A glycine sits in the middle of this site on a nucleotidyl-binding protein from Campylobacterota, leaving a stretch of helix with no side chain to cover it. Hydrophobic residues lie beside it, with polar and charged ones around the rim. Nothing here rests on a binding measurement; structures and outcomes alike are predicted.

The target, possibly one domain of the full protein: MSGITFSKINLSHLIDHHIALLERFGIKDEVPFSLIFFSLEERKEIDSLEMFQRILRRTDAIFNHSNHYVVMLTGTDWNGATEVLSGIQNFLDQEPFDNVVTYPEDGADAKALLHRLRDLVETNCNIKTDLLK

The starting minibinder, 84 residues long: SAEAEELERLKRYLRFYEEKFRETLAELEGVDDPELRREAEELAEKFREVRRRVFEEGEVDKEAVRQIGKSVFKFIFKFYKRNR

This is the structural model for those sequences.
């Protein structure tokens, strides 16, 4: 099983914990991570979630509420994250909006990163989600 | 230019899809499933042609890349559903 599903509270704490680890080991400028957002439209398919978990690595984390998903892609810069997101959106026949934020360019901590992602998602998709509040 | 940027974007997508396809092909080597092996070979041939057109001829064909990417994901998901 790749990818682990977490609650929203765990998302913020996981992000800040990961940043703290990067800083402790002196590699924060060498090893980025990204957050991506996608939704499963009006359809809810268990197979779809499990399938997306299969294309992620064990170090990636999936956060789900209702039909909304945020994925933390460790060791992944903006270009790599857009590749993952675009692949998912293409399979889902969705508009290819770049709902992607990358540490450290888009924020220094979980609060900043999640706020920026929320703004992108609201602007690009007119979606408000409890995952990013 | 916009066309050159789109070409590079398509190349990145093909590299990503190729990576995921190859990861699954490596797992398939450990599984006795002749039907999936045949499907993998057919998909690999189609993938190589799209890749050649984009990388070697500079063809900006968004729909071809979109369709081959969907085929790769469908194959991956079929493999994992069968070989859980």
């Amino acid at each position: 099983m790749s990818g682990i599903t977490f609650s929203k509270i765990n998302l913020s704490h996981l992000i800040d914990h990961h940043i703290a680890l990067l800083e402790r080991f002196g590699i924060k400028d060498e090893v980025p991570f990204s957050l991506i957002f996608f939704s499963l439209e009006e359809r809810k398919e268990i197979d779809s979630l499990e399938m997306f978990q299969r294309i992620l690595r064990r170090t990636d984390a999936i956060f789900n509420h209702s039909n909304h998903y945020v994925v933390m892609l460790t060791g992944t810069d903006w270009n790599g994250a857009t590749e993952v997101l675009s692949g998912i959106q293409n399979f889902l026949d969705q508009e290819p909006f770049d709902n992607v934020v990358t540490y450290p360019e888009d924020g220094a901590d979980a609060k900043a990163l999640l706020h920026r992602l929320r703004d992108l998602v609201e602007t690009n998709c007119n979606i408000k989600t409890d995952l990013l509040k | 230019s916009a066309e050159a940027e789109e070409l590079e974007r398509l190349k990145r997508y093909l590299r990503f899809y190729e990576e995921k396809f190859r990861e699954t092909l490596a797992e398939l080597e450990g599984v006795d499933d002749p039907e999936l092996r045949r499907e993998a070979e057919e998909l690999a041939e189609k993938f190589r042609e799209v890749r050649r057109r984009v990388f070697e001829e500079g063809e900006v064909d968004k729909e071809a890349v979109r369709q081959i990417g969907k085929s790769v994901f469908k194959f991956i998901f079929k493999f994992y559903k069968r070989n859980r």

The binder uses its first and third helices, and its Y17 and F73 both rest on that glycine, target G87. Each mutant is made from, and compared with, the best design so far, called the parent sequence. All mutations are in the binder.

Following F77Y and Y80F, both in helix 3, the binder is predicted to bind less tightly. F77 lies against target M51, F52, I55 and F91, whereas the tyrosine touches only M51 and D47. Residue 80 leans on target R54 with or without its hydroxyl. The lost hydrophobic contact is a plausible cause, though the two mutations cannot be separated here.

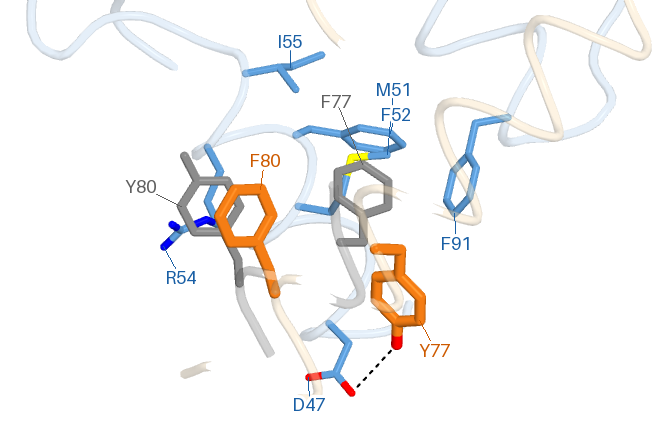
F77Y and Y80F, with old side chains in gray, new ones in orange, and target D47, M51, F52, R54, I55 and F91 in blue. These views use one predicted model apiece and draw its polar contacts as dashes; the description keeps to bonds found in a majority of the models.

Assuming the binder acquires R12Q and Y80W, the complex is expected to be less stable. In the parent sequence, R12 of helix 1 lies along target E83 and Y80 against R54, but the mutant cannot be placed reliably. Glutamine gives up reach and charge beside an acid, and tryptophan adds bulk; either could be responsible.

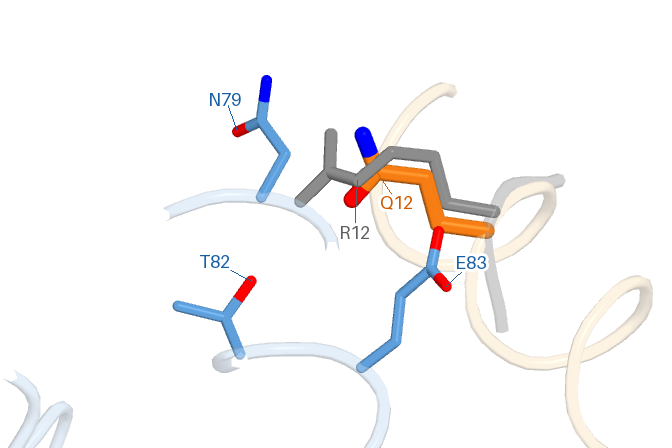
R12Q, with target N79, T82 and E83.

Pairing R12K with E23Y, both in helix 1, seems to diminish predicted affinity. The lysine keeps contact with target E83 and hydrogen bonds to T82, while residue 23 has no lasting contact in either form. Binder F16 picks up target G87, but F73 loses it, and R66 and K70 give up some of their hold on target N90. This suggests a shift in how the binder sits, which either mutation might cause.

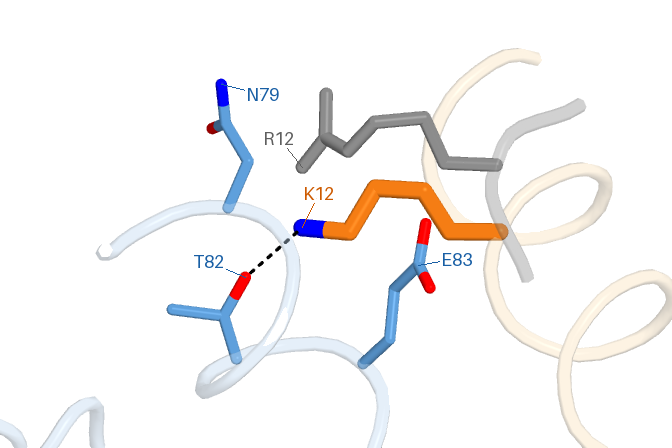
R12K, with target N79, T82 and E83.

With R66D in helix 3, the binder is predicted to bind far less tightly. The arginine hydrogen bonds to target N90 and forms a salt bridge with D93. No dependable pose emerges for the mutant, but aspartate is probably too short for N90 and would face D93 with a like charge.

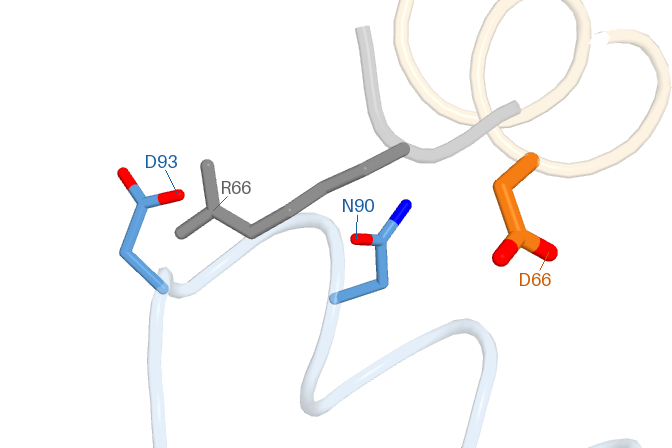
R66D, with target N90 and D93.

If the binder takes on F16Y and R66K, the modelled complex is far less stable. F16, in helix 1, normally sits against target E83 and V84, and R66 engages N90 and D93; where their replacements sit is uncertain. Both look conservative, yet one adds a hydroxyl at a packing contact and the other removes the guanidinium group and its spread of hydrogen bond donors.

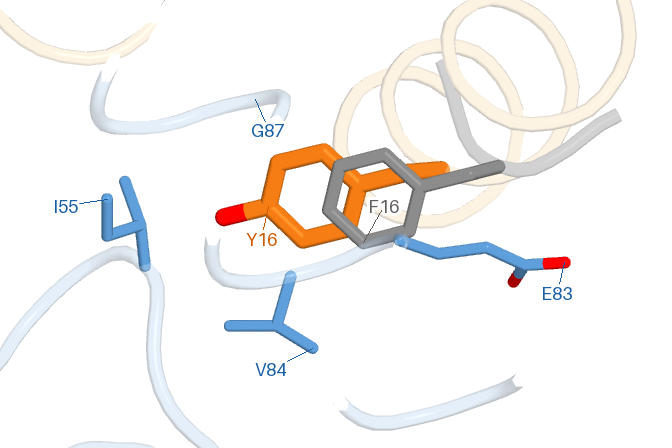
F16Y, with target I55, E83, V84 and G87.

F16Q on its own appears to cut computed affinity sharply. The model finds no convincing placement for this mutant. Presumably a flexible, polar amide cannot replace the flat, nonpolar face that the ring offers target E83 and V84.

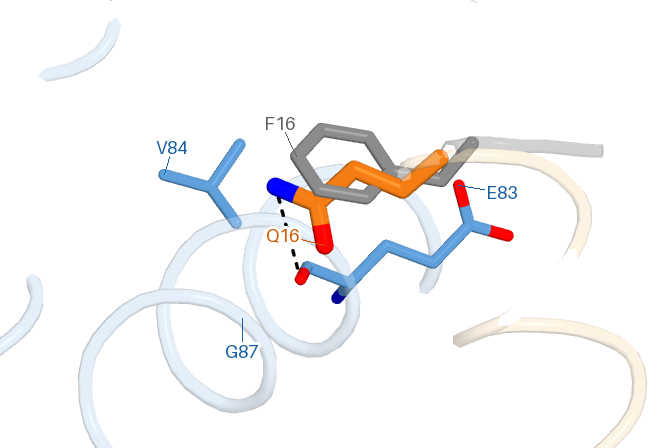
F16Q, with target E83, V84 and G87.

After K81Y, near the end of helix 3, binding is expected to be much weaker. The lysine only grazes target D47, and the mutant's pose is unresolved, so the contacts do little to explain so large an effect. Losing a positive charge near an acid may contribute.

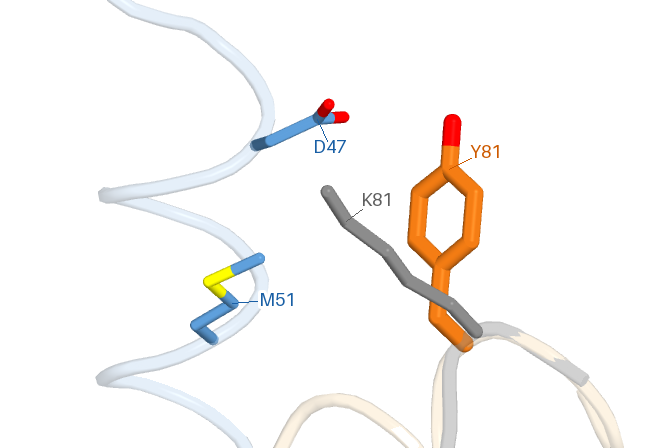
K81Y laid onto the parent sequence's pose, with target D47 and M51.

Should the binder acquire K20F in helix 1, the complex is predicted to be far less stable. The lysine sits near the like charge of target R57, but it also hydrogen bonds to the backbone of I55. Phenylalanine cannot make that bond, which may outweigh any relief from repulsion, though there is no trustworthy pose to check.

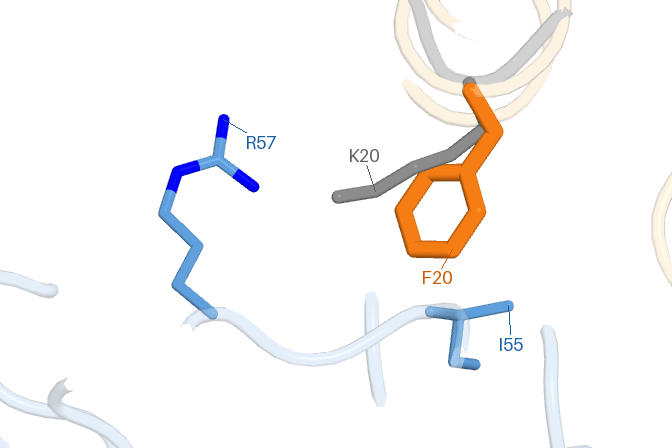
K20F laid onto the parent sequence's pose, with target I55 and R57.

R12P seems to lower predicted affinity greatly. The arginine that lay on target E83 is gone, and the binder's position becomes uncertain. Proline also lacks the backbone NH that a helix uses for hydrogen bonding, so it may distort helix 1.

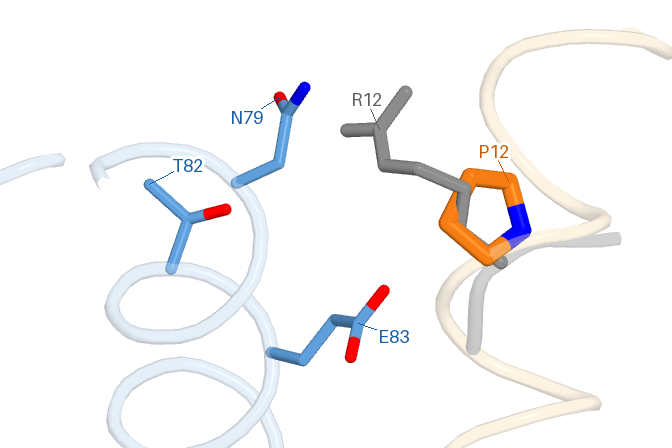
R12P laid onto the parent sequence's pose, with target N79, T82 and E83.

Following F73H in helix 3, the binder is expected to hold the target far less tightly. F73 sits among target I55, G87 and F91, spanning two helices. The mutant has no well-defined pose; a smaller, polar imidazole is likely a poor match for such nonpolar surroundings.

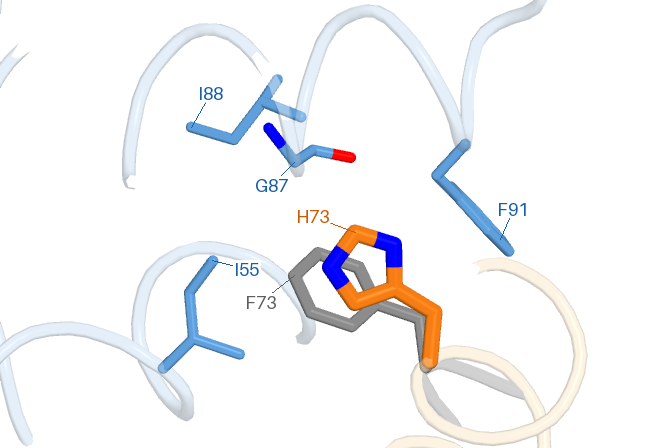
F73H laid onto the parent sequence's pose, with target I55, G87, I88 and F91.

Assuming helix 1 acquires Y17L, the computed complex is much less stable. The tyrosine covers target G87 and hydrogen bonds to N90. Leucine cannot make that bond, and its branched shape probably fits over a glycine less well than a flat ring, although the model cannot say where it ends up.

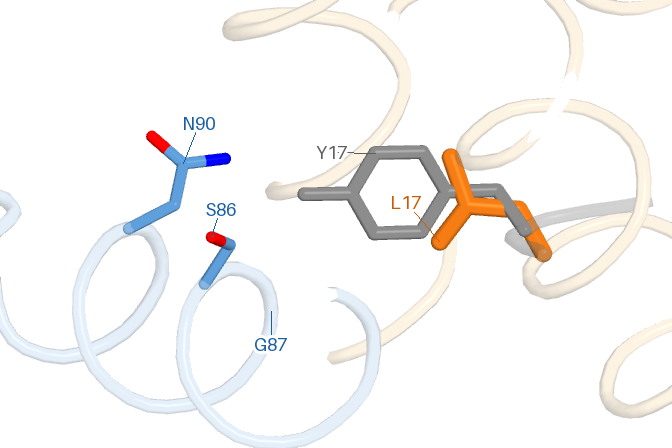
Y17L, with target S86, G87 and N90.

K74E together with F77Y, both in helix 3, seems to enhance predicted affinity greatly. K74 only brushes target F91, whereas the glutamate settles against it. Y77 gives up target F52 and I55, keeps M51 and F91, and adds D47. Elsewhere, binder F73 reaches target M51, and R12 gains hydrogen bonds to T82 and the backbone of N79, while R66 loses its salt bridge to D93.

When paired with Y80F, this same tyrosine loses F91, so its fit appears to depend on its neighbours. The pair may reseat the binder to the benefit of both helices, but neither mutation is tested alone and neither can take the credit. Both carry forward into the new parent sequence.

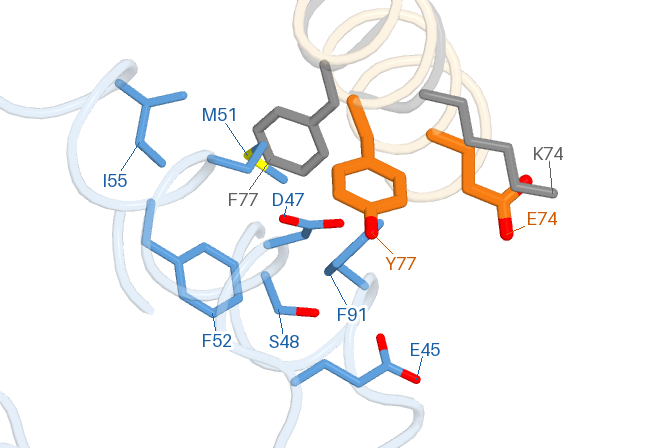
K74E and F77Y, with target residues including D47, M51, F52, I55 and F91.

With R12H on this background, the binder is predicted to bind far less tightly. Here the arginine lies against target N79 and E83, hydrogen bonds to T82 and the N79 backbone, and forms a salt bridge with E83. Histidine merely touches E83. Binder K20 gains packing on target I55, but R9 loses its salt bridge to D98, F16 leaves E83 and Y77 leaves D47. A short, mostly neutral side chain apparently cannot sustain the arginine's network.

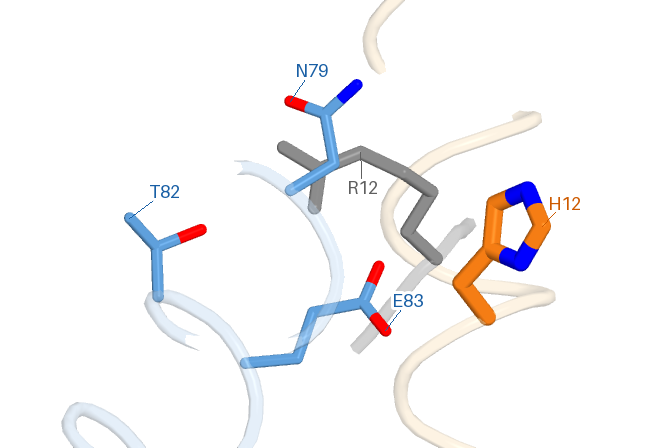
R12H, with target N79, T82 and E83.

If the binder acquires Q67R in helix 3, the complex is expected to be more stable. Neither glutamine nor arginine makes a persistent contact with the target, so the contacts do not explain the gain. Helix stability or longer-range electrostatics are only guesses. Q67R joins K74E and F77Y in the parent sequence.

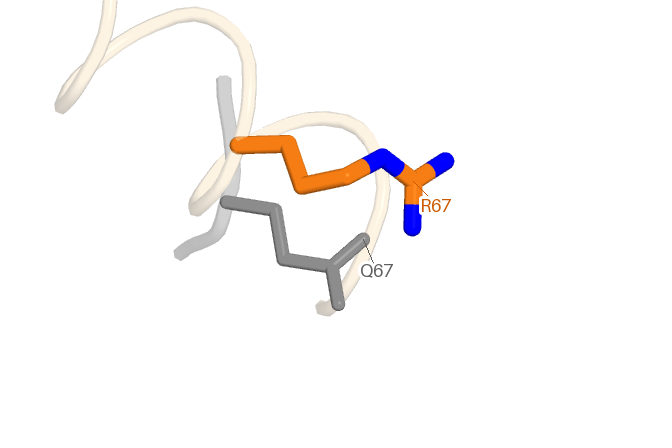
Q67R, with no target residue near enough to draw.

Combining F16Y in helix 1 with K70T in helix 3 appears to reduce modelled affinity steeply. In the parent sequence, F16 rests on target E83 and V84, and K70 forms a salt bridge with D93; the mutant cannot be positioned with any certainty. Threonine removes the charge and is a poor helix former, but the added hydroxyl could also be to blame.

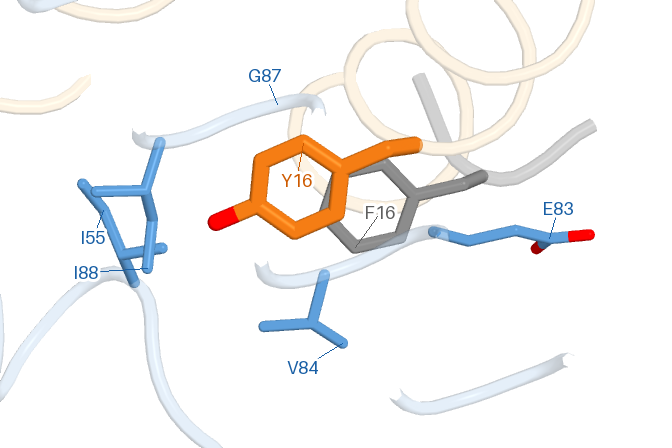
F16Y, with target I55, E83, V84, G87 and I88.

Following F16Y alone, the binder is predicted to bind far less tightly. The ring still meets target E83 and V84, but binder R12, a turn away, loses its hydrogen bonds to T82 and the N79 backbone. Accommodating the hydroxyl may nudge helix 1 out of place. F16Y could therefore account for much of the loss in both double mutants that contain it, leaving the effects of R66K and K70T unknown.

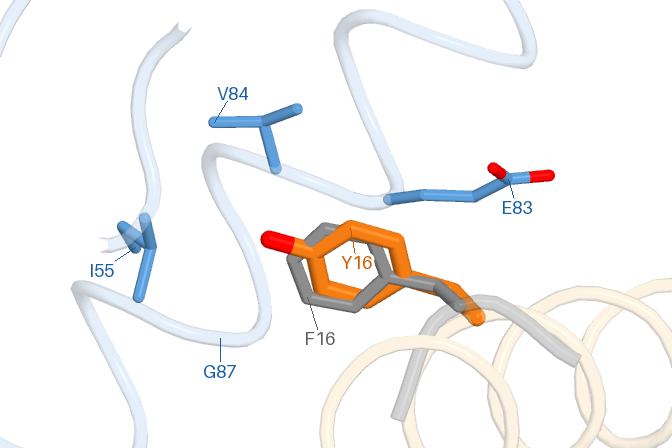
F16Y, with target I55, E83, V84 and G87.

The best design overall carries Q67R, K74E and F77Y, and is predicted to bind far better than the starting one: SAEAEELERLKRYLRFYEEKFRETLAELEGVDDPELRREAEELAEKFREVRRRVFEEGEVDKEAVRRIGKSVFEFIYKFYKRNR

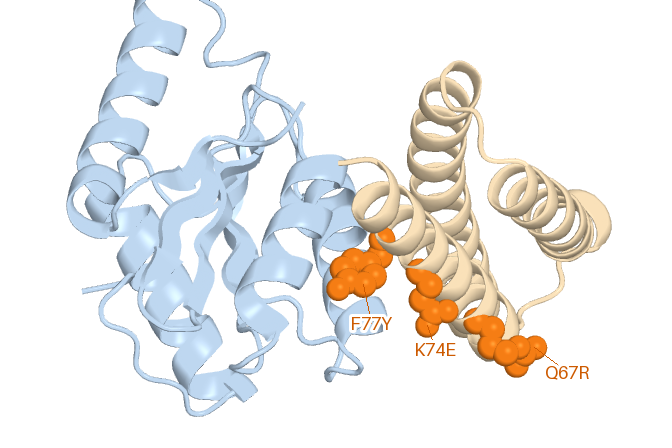
The whole final complex, with the target in pale blue, the binder in pale orange, and the side chains changed by Q67R, K74E and F77Y as orange spheres.

Against this target, the predictions favor an aromatic core held in place by long, basic side chains. In the core they prefer phenylalanine at binder position 16 against target E83 and V84, tyrosine at 17 to cover G87 and bond to N90, and phenylalanine at 73 among M51, I55, G87 and F91. Binder E74 and Y77 are favored as a pair around target F91, with Y80 retained against E50 and R54.

At the rim, the predictions favor arginine at binder position 12 for target N79, T82 and E83, lysine at 20 for the I55 backbone, and arginine at 66 for N90. Binder K70, K81 and R84 pair with target D93, D47 and E50, respectively, and R67 helps without a steady contact. The predictions argue against adding polarity at binder positions 16 or 73, trading the ring at 17 for leucine, shortening residue 12, placing an acid at 66, or replacing the lysines at 20 and 81 with aromatic rings.